# Side-chain changes in a minibinder for FliW

The target is the flagellar assembly factor FliW from Bacillota: MKINTKYLGEVEIEKEKIINFKKGLLGFETLKEYVILNIPNNEAFQCLQSIKDPKVVFIITNPFLFFKDYDIKIDDEELKKIKITNNKELLLYSIVTIPKDIKKMTANLLAPIVINIDKRIAKQIVLENTNYKTKHFIYNETKEVNKNVSTK

The starting design is a 91-residue minibinder: MSEIRIVKNDERYEEMLINSLVYLFMFILMLLVEEYRESGDEEVRKEIEEVVEDLNEFEGVDVEIEEDEVTLYYNGKKVMRENLRYKKKRR

Predicted starting complex, target first:
């Protein structure tokens, strides 16, 4: 099927690739169908594109790539709501916010997106009992991982 | 995290992350250039200049704006060339 997207123009997608967010995303609760689209030449970042509203798109990443100590515990009741029975079914992303000063880009580690890859149903889960925040710098964290620099 | 393939801290992992950031910022730059060509909005032109400045902070990246043309080299290879005054010939 063909859809309009904010960043990639008109794109043909397989209907089987559509992901159902039962309660939508925070702030976008009425938009429930999304597709993940690749960004050219980009292994770490992708687009989560609304099917119904071409203007609604989120940049997403695998947070474990940038935050090696990211440690999450998701309540079994939350996992049951998206029918996850084992870790092989689970896919996790963080929403990335890119402000005008793009080096201040952040990942939302407090409210990750959790996807049942087999059933293609998903939800955004707000983690409990954690010090994670909605804005964790990605650019500086990448520099920290690379560091041969003792100045930090 | 059954889907997550844990990537260890080695040099290839770090290179992949850096490449991903460079190409993400280049993707944003391309979107801004397209917007400017269509709108002529000077605030968008200012955003382009800021992204160019940020991109130039990456090792191996060289971005230039000359005579309303932006050119990006990454590790010595030209990977982007766009005209800021490009006139769309089709609607």
């Amino acid at each position: 099927m063909k859809i309009n997207t904010k960043y990639l123009g008109e794109v043909e997608i397989e209907k089987e690739k559509i992901i159902n967010f039962k309660k939508g995303l925070l702030g976008f609760e009425t938009l429930k169908e999304y597709v993940i689209l690749n960004i050219p030449n980009n292994e770490a970042f992708q687009c989560l594109q609304s099917i119904k509203d071409p203007k609604v798109v989120f940049i997403i990443t695998n947070p474990f790539l940038f935050f090696k100590d990211y440690d999450i515990k998701i309540d079994d009741e939350e996992l049951k709501k998206i029918k996850i029975t084992n870790n092989k079914e689970l896919l996790l992303y963080s929403i990335v916010t890119i402000p005008k000063d793009i080096k201040k880009m952040t990942a939302n580690l407090l409210a990750p997106i959790v996807i049942n890859i087999d059933k293609r149903i998903a939800k955004q889960i707000v983690l409990e009992n954690t010090n994670y925040k909605t804005k964790h710098f990605i650019y500086n964290e990448t520099k920290e991982v690379n560091k041969n620099v003792s100045t930090k | 995290m059954s889907e997550i393939r844990i990537v260890k801290n080695d040099e290839r992992y770090e290179e992949m992350l850096i490449n991903s950031l460079v190409y993400l910022f280049m993707f944003i730059l391309m979107l801004l250039v397209e917007e400017y060509r269509e709108s002529g909005d000077e605030e968008v032109r200012k955003e382009i200049e800021e992204v160019v400045e940020d991109l130039n902070e990456f090792e191996g990246v060289d971005v230039e704006i000359e005579e309303d043309e932006v050119t990006l080299y990454y590790n010595g290879k030209k990977v982007m060339r766009e005209n800021l005054r490009y006139k769309k010939k089709r609607r």

The site is built largely from target loops, including Y7 and L8, the stretch from I39 to F45, the stretch from I98 to M105, and Y139, together with the helical residues L65 and F66. The binder lays helix 1 across this surface, while helix 2 meets target K100, I102 and K103. All structures and effects on binding described here come from computation, and none has been measured.

## Helix 1 across the site

The variant E14->H/L21->I/F25->N is expected to be a much weaker binder than the starting design. Binder F25 rests against target I102 and M105, whereas the small, polar asparagine keeps only I102. Binder I21 also gives up target M105, although it reaches F66 and I138. Uncovering this hydrophobic patch plausibly outweighs the new hydrogen bond from binder H14 to target N146.

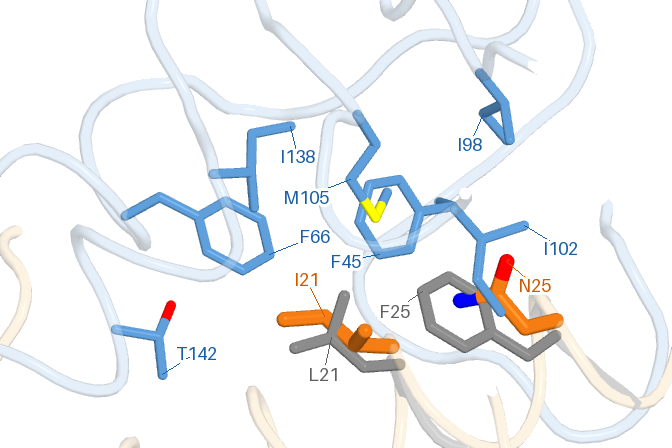
L21->I and F25->N near target F45, I102 and M105, with old side chains in gray, new ones in orange and target residues in blue. The close-ups each come from a single predicted structure, whose polar contacts are dashed; only those that persist from model to model count as bonds in the text.

With E14->Y/I28->S/F58->Y, computed binding goes down sharply, and the binder can no longer be placed reliably. The original E14, I28 and F58 touch target V145, I98 and Y139, respectively. Serine removes hydrophobic bulk from helix 1, but no single change can be blamed.

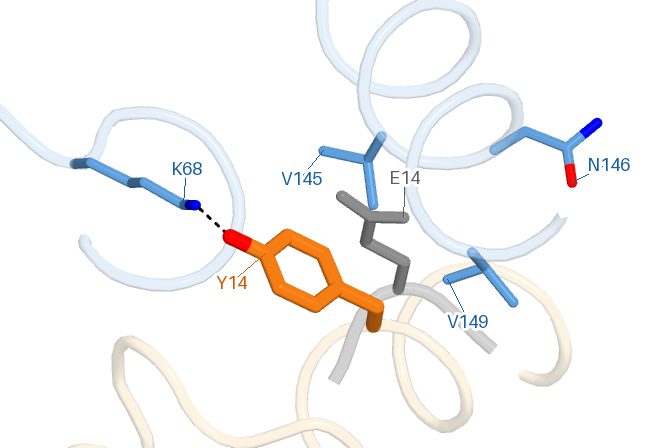
E14->Y beside target K68, V145, N146 and V149.

S20->T/Y23->L/F27->V is far inferior by the score and also yields no trustworthy complex. Binder S20 hydrogen-bonds with target N42 and A44, Y23 lies against target N41, and F27 covers target Y7, L8 and I39. Threonine may crowd the serine's position, and valine is probably too short to replace the ring.

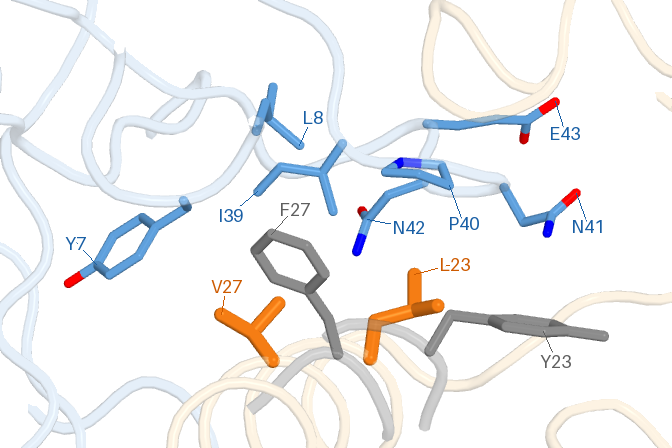
F27->V and Y23->L near target Y7, L8, I39 and N41, with the variant laid onto the earlier design's pose.

## Helix 2 and the target loop around I102

L31->N/D54->F gives a better predicted binder, and both changes are carried forward. Binder D54 sits close to target D101, another negative charge. Phenylalanine removes that pairing, retains target I102 and K103, and adds Y139. Binder N31 touches target Y7 just as leucine does, so position 54 is the likelier source of the gain, though it is not tested alone.

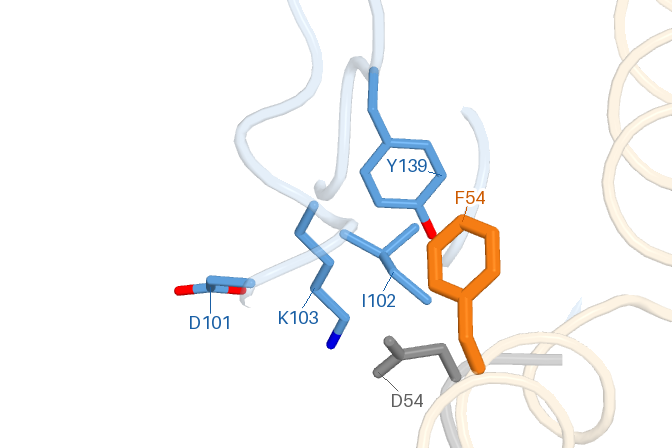
D54->F among target D101, I102, K103 and Y139.

Computed binding goes down with I4->E/E14->I/F54->Y, relative to this new best design. Binder Y54 forms a hydrogen bond to target D101 but leaves Y139, and binder F25 loses target I98. Binder E4 stays against target F64, while I14 meets target V145 and N146. The added contacts apparently fail to offset the lost hydrophobic ones.

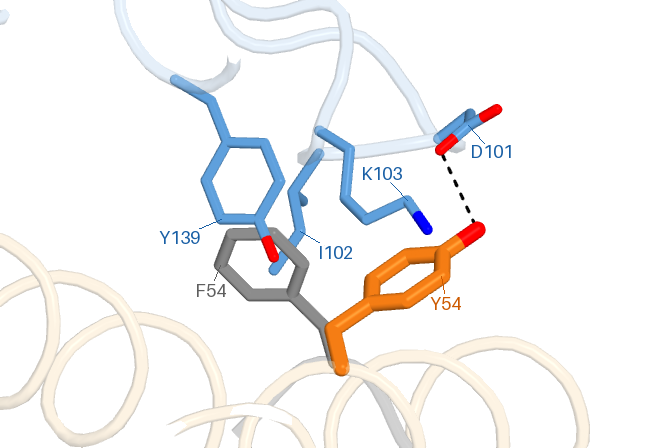
F54->Y with target D101, I102, K103 and Y139.

L17->I/I28->F/F54->K is a much poorer predicted binder. Lysine might seem a good partner for target D101, yet it touches only I102 and surrenders K103 and Y139. Binder I17 keeps target F66 but loses L65. Binder F28 spreads over target Y7, I59 and I98 without rescuing the variant.

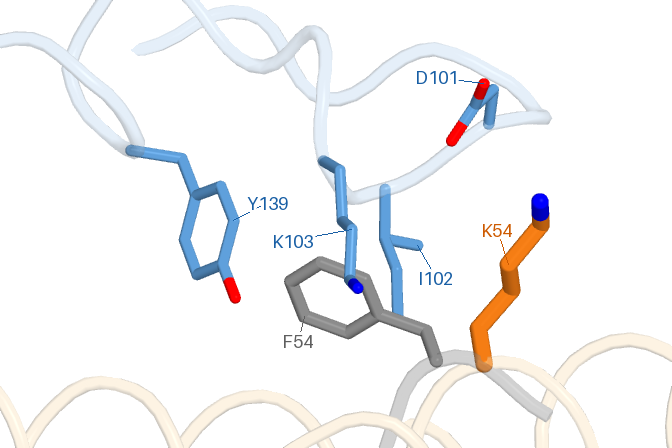
F54->K with target D101, I102, K103 and Y139.

## The hydrophobic core and its flanks

The score rates E15->K/L17->W/L21->W as far inferior. Binder W21 reaches widely, touching target F45, F66, M105, I138 and Y139. However, W17 loses the leucine's hold on target L65 and F66, and binder Y13 also leaves L65. Position 15 has no lasting contact in either form. The two large rings may be too much for this face of the helix.

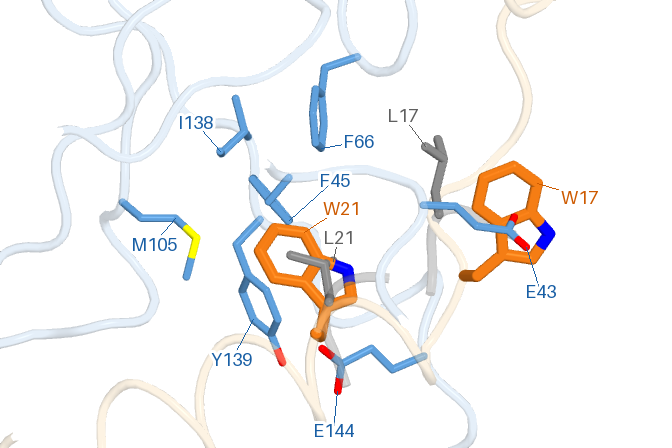
L21->W and L17->W near target F45, F66, M105 and Y139.

F54->Y/E59->R is expected to be a weaker binder. Tyrosine again trades target Y139 for D101, and binder F25 again loses target I98. Binder R59 only grazes target K147, placing a positive charge where glutamate made contact. The repeated pattern suggests that a hydroxyl at position 54 draws the ring away from a more favorable seat.

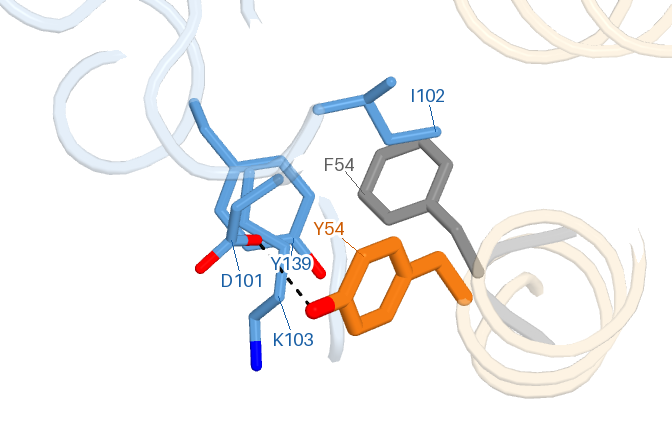
F54->Y shown with target D101, I102, K103 and Y139.

For I6->V/F25->Y/E57->F, computed binding goes down steeply. Binder F25 spans target I98, I102 and M105 in the best design so far, but tyrosine retains only I102, perhaps because its hydroxyl suits this nonpolar patch poorly. Binder F57 forfeits the salt bridge to target K103, and position 6 remains off the interface.

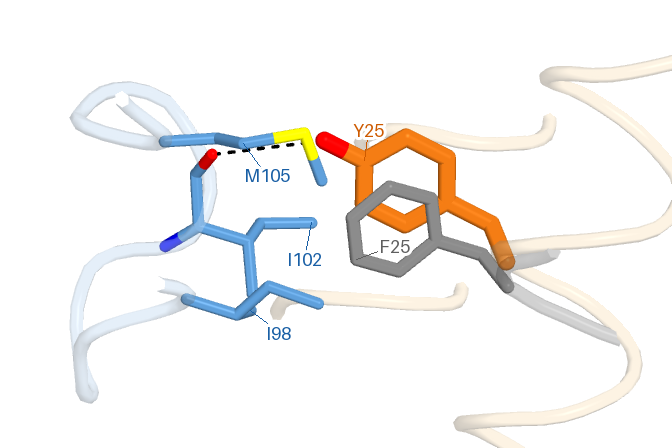
F25->Y beside target I98, I102 and M105.

F54->M/E57->S makes a far poorer predicted binder. Methionine touches only target I102, and serine loses the salt bridge, so neither position holds target K103. As the binder shifts, its F25 leaves target M105 and its F27 leaves target Y7. A flexible hydrophobic chain seems an inadequate substitute for the ring, at least without E57.

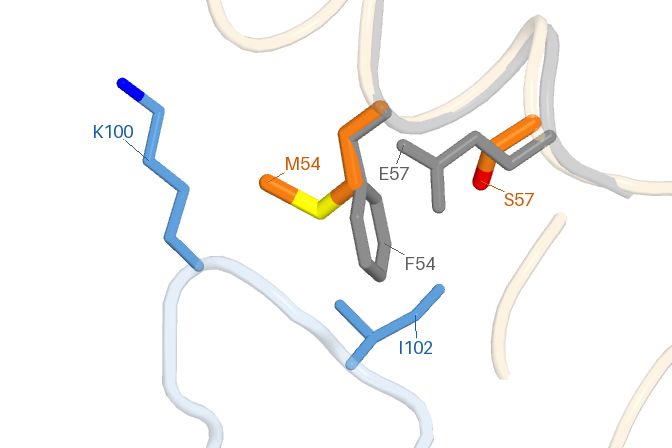
F54->M and E57->S near target K100 and I102, with the old binder laid onto the new pose.

I4->V/Y23->P/E57->K is greatly inferior by the score. Proline lacks the backbone NH that a helix needs and may distort helix 1. Consistent with this, nearby binder S20 loses its hydrogen bonds to the backbone of target E43 and A44. The charge reversal at position 57 abolishes the bridge to target K103, while binder position 4 moves from target F64 to L90.

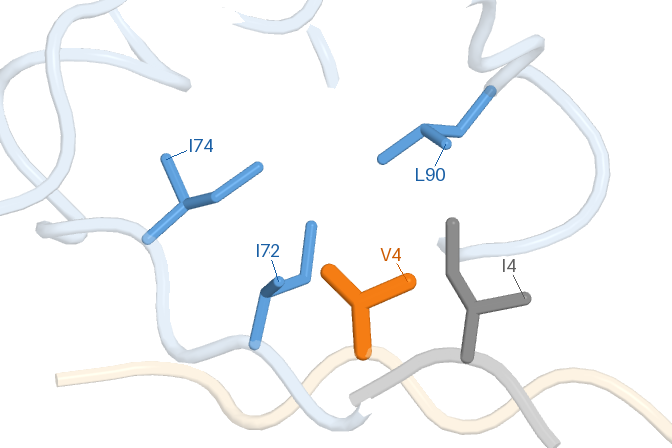
I4->V near target I72, I74 and L90, with the old binder laid onto the new pose.

E3->I/L21->I leaves computed binding about level, and neither change is retained. Binder I21 keeps target F45 but loses M105, while I3 skims target N140 to T142. Isoleucine thus appears tolerable at position 21, which points toward the other changes as the cause of the drop in E14->H/L21->I/F25->N.

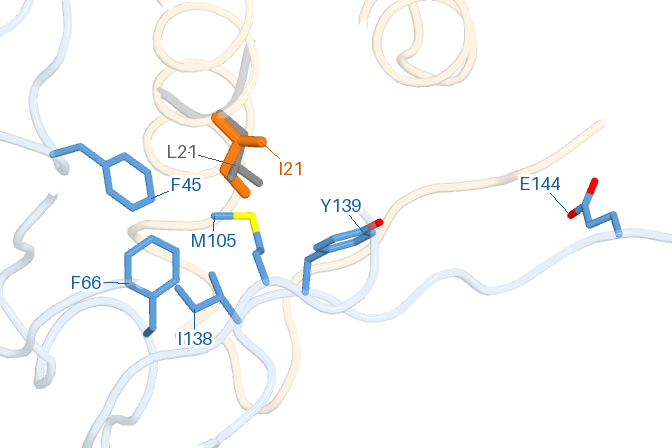
L21->I near target F45, F66 and M105.

## The rim and the target loop around N42

I4->R/E50->N/N75->K is expected to be a stronger binder and becomes the best design so far. Binder R4 gives up target F64, N50 only brushes target K100 and I102 as glutamate did, and K75 stays clear of the target. The pose shifts and binder S20 gains a further hydrogen bond to target N42, but the contacts of the changed residues do not explain the improvement.

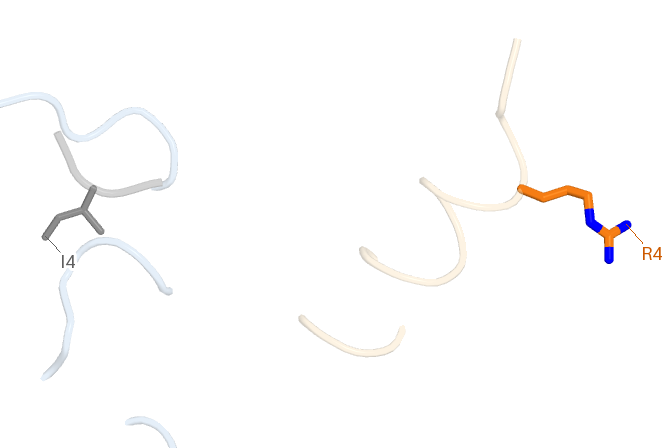
I4->R, with the old binder laid onto the new pose and no target residue near enough to draw.

Computed binding goes down heavily with D10->F/S20->Y/E57->N, and the modelled placement becomes unreliable. Binder S20 nestles against target A44 and F45 and hydrogen-bonds with N42, E43 and A44, probably leaving little room for tyrosine. The change at position 57 also removes the charge that pairs with target K103, whereas binder D10 has no stable contact to lose.

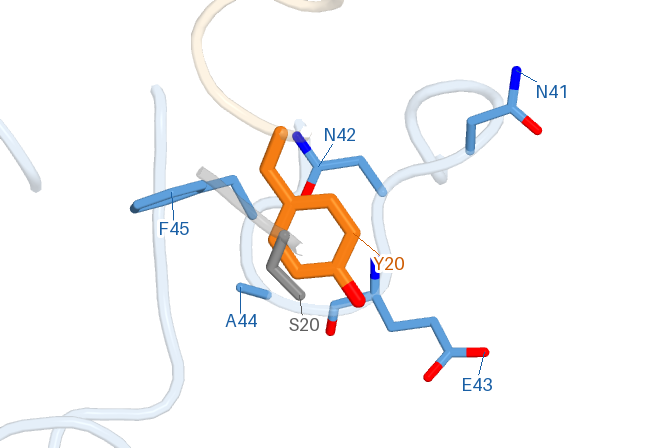
S20->Y beside the target loop from N41 to F45.

E14->R/E69->I/L72->M is essentially tied with the best design so far by the score and is not adopted. Binder position 14 exchanges target E144 for N146, and the strand positions 69 and 72 stay away from the interface. Tolerance of a charge reversal suggests that position 14 contributes little here.

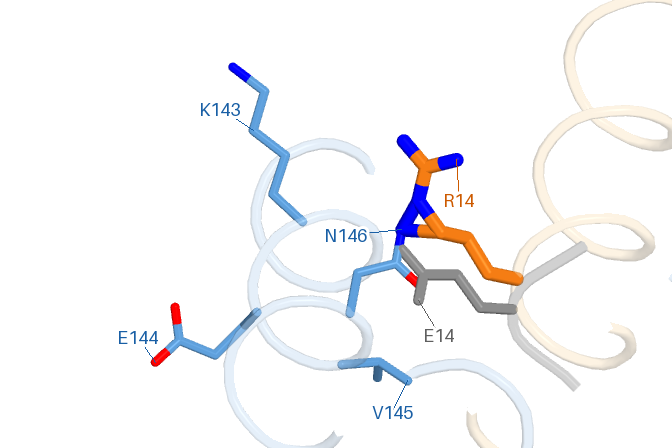
E14->R beside target K143, E144, V145 and N146.

## The surface around target I138 and Y139

M1->N/Y13->F/L21->Y is superior by the score, and all its changes are kept. Binder Y21 preserves the leucine's contacts with target F45 and M105, adds Y139, and hydrogen-bonds to the backbone of I138. Binder F13 still rests on target L65, and N1 makes no persistent contact. A ring with a satisfied hydroxyl is the likeliest explanation, although the shifted pose also brings binder I28 onto target Y7 and N31 onto target K6.

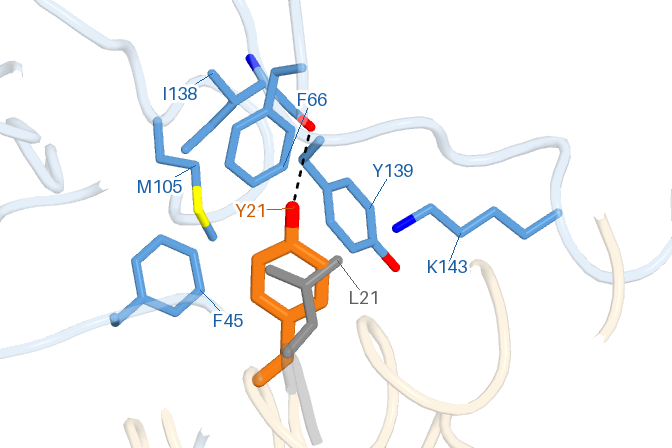
L21->Y among target F45, M105, I138 and Y139.

Y21->I/E59->M/Y73->I is a poorer predicted binder. Binder I21 holds only target F45, losing M105, Y139 and the hydrogen bond to I138. Binder M59 picks up target V149 and S150, and I73 lies outside the interface. Binder I28 and N31 also lose their recent gains at target Y7 and K6.

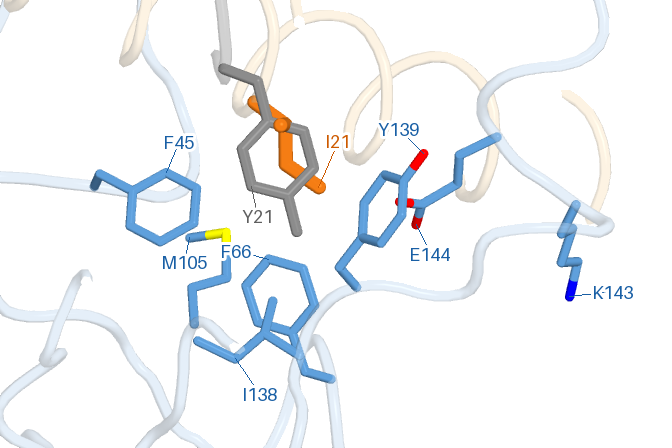
Y21->I among target F45, M105, I138 and Y139.

With E59->M/Y73->I alone, computed binding also goes down. The preceding loss therefore cannot be assigned simply to removing Y21. Neither changed position touches the target consistently, before or after. Binder N31 slips off target K6, but the cause remains unclear and may lie within the binder's own fold.

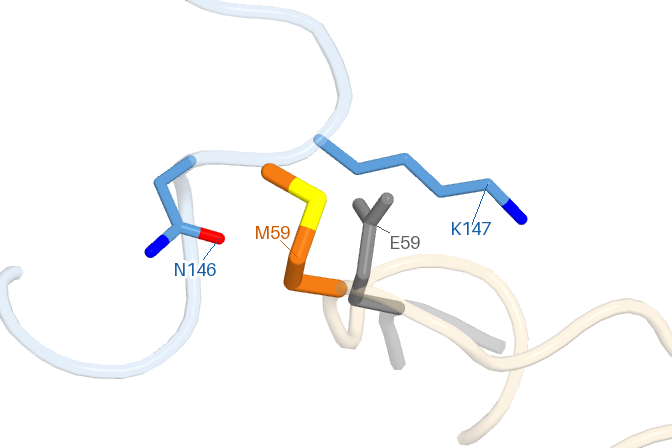
E59->M near target N146 and K147.

## The complete interface

The best design overall carries M1->N/I4->R/Y13->F/L21->Y/L31->N/E50->N/D54->F/N75->K. It is expected to be a much stronger binder than the starting design, and its interface is modelled with confidence.

Its sequence is: NSERRIVKNDERFEEMLINSYVYLFMFILMNLVEEYRESGDEEVRKEIENVVEFLNEFEGVDVEIEEDEVTLYYKGKKVMRENLRYKKKRR

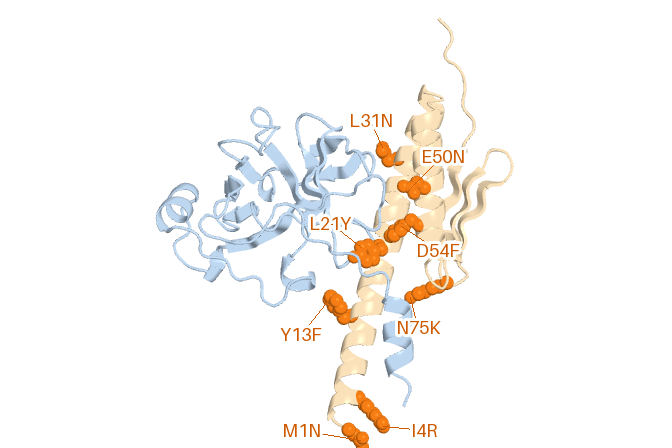
The final complex, with the target in pale blue, the binder in pale orange and side chains that differ from the start as orange spheres.

The predictions favor a hydrophobic, largely aromatic face on helix 1, although changes came in groups and individual roles are inferred. Binder F25 covers target I98, I102 and M105, F27 covers target Y7, L8, I39 and P40, and L17 meets target F66. Y21 joins target F45 and M105 to Y139 while bonding to the backbone of I138. Position 20 appears to need a small hydrogen-bonding residue, serine, against the target loop from N42 to F45.

On helix 2, the predictions favor phenylalanine at position 54 against target I102, K103 and Y139, and glutamate at 57 to pair with target K103. They count against polar groups at 25 and 54, larger residues at 20, tryptophans at 17 and 21 together, proline within helix 1, and loss of the negative charge at 57.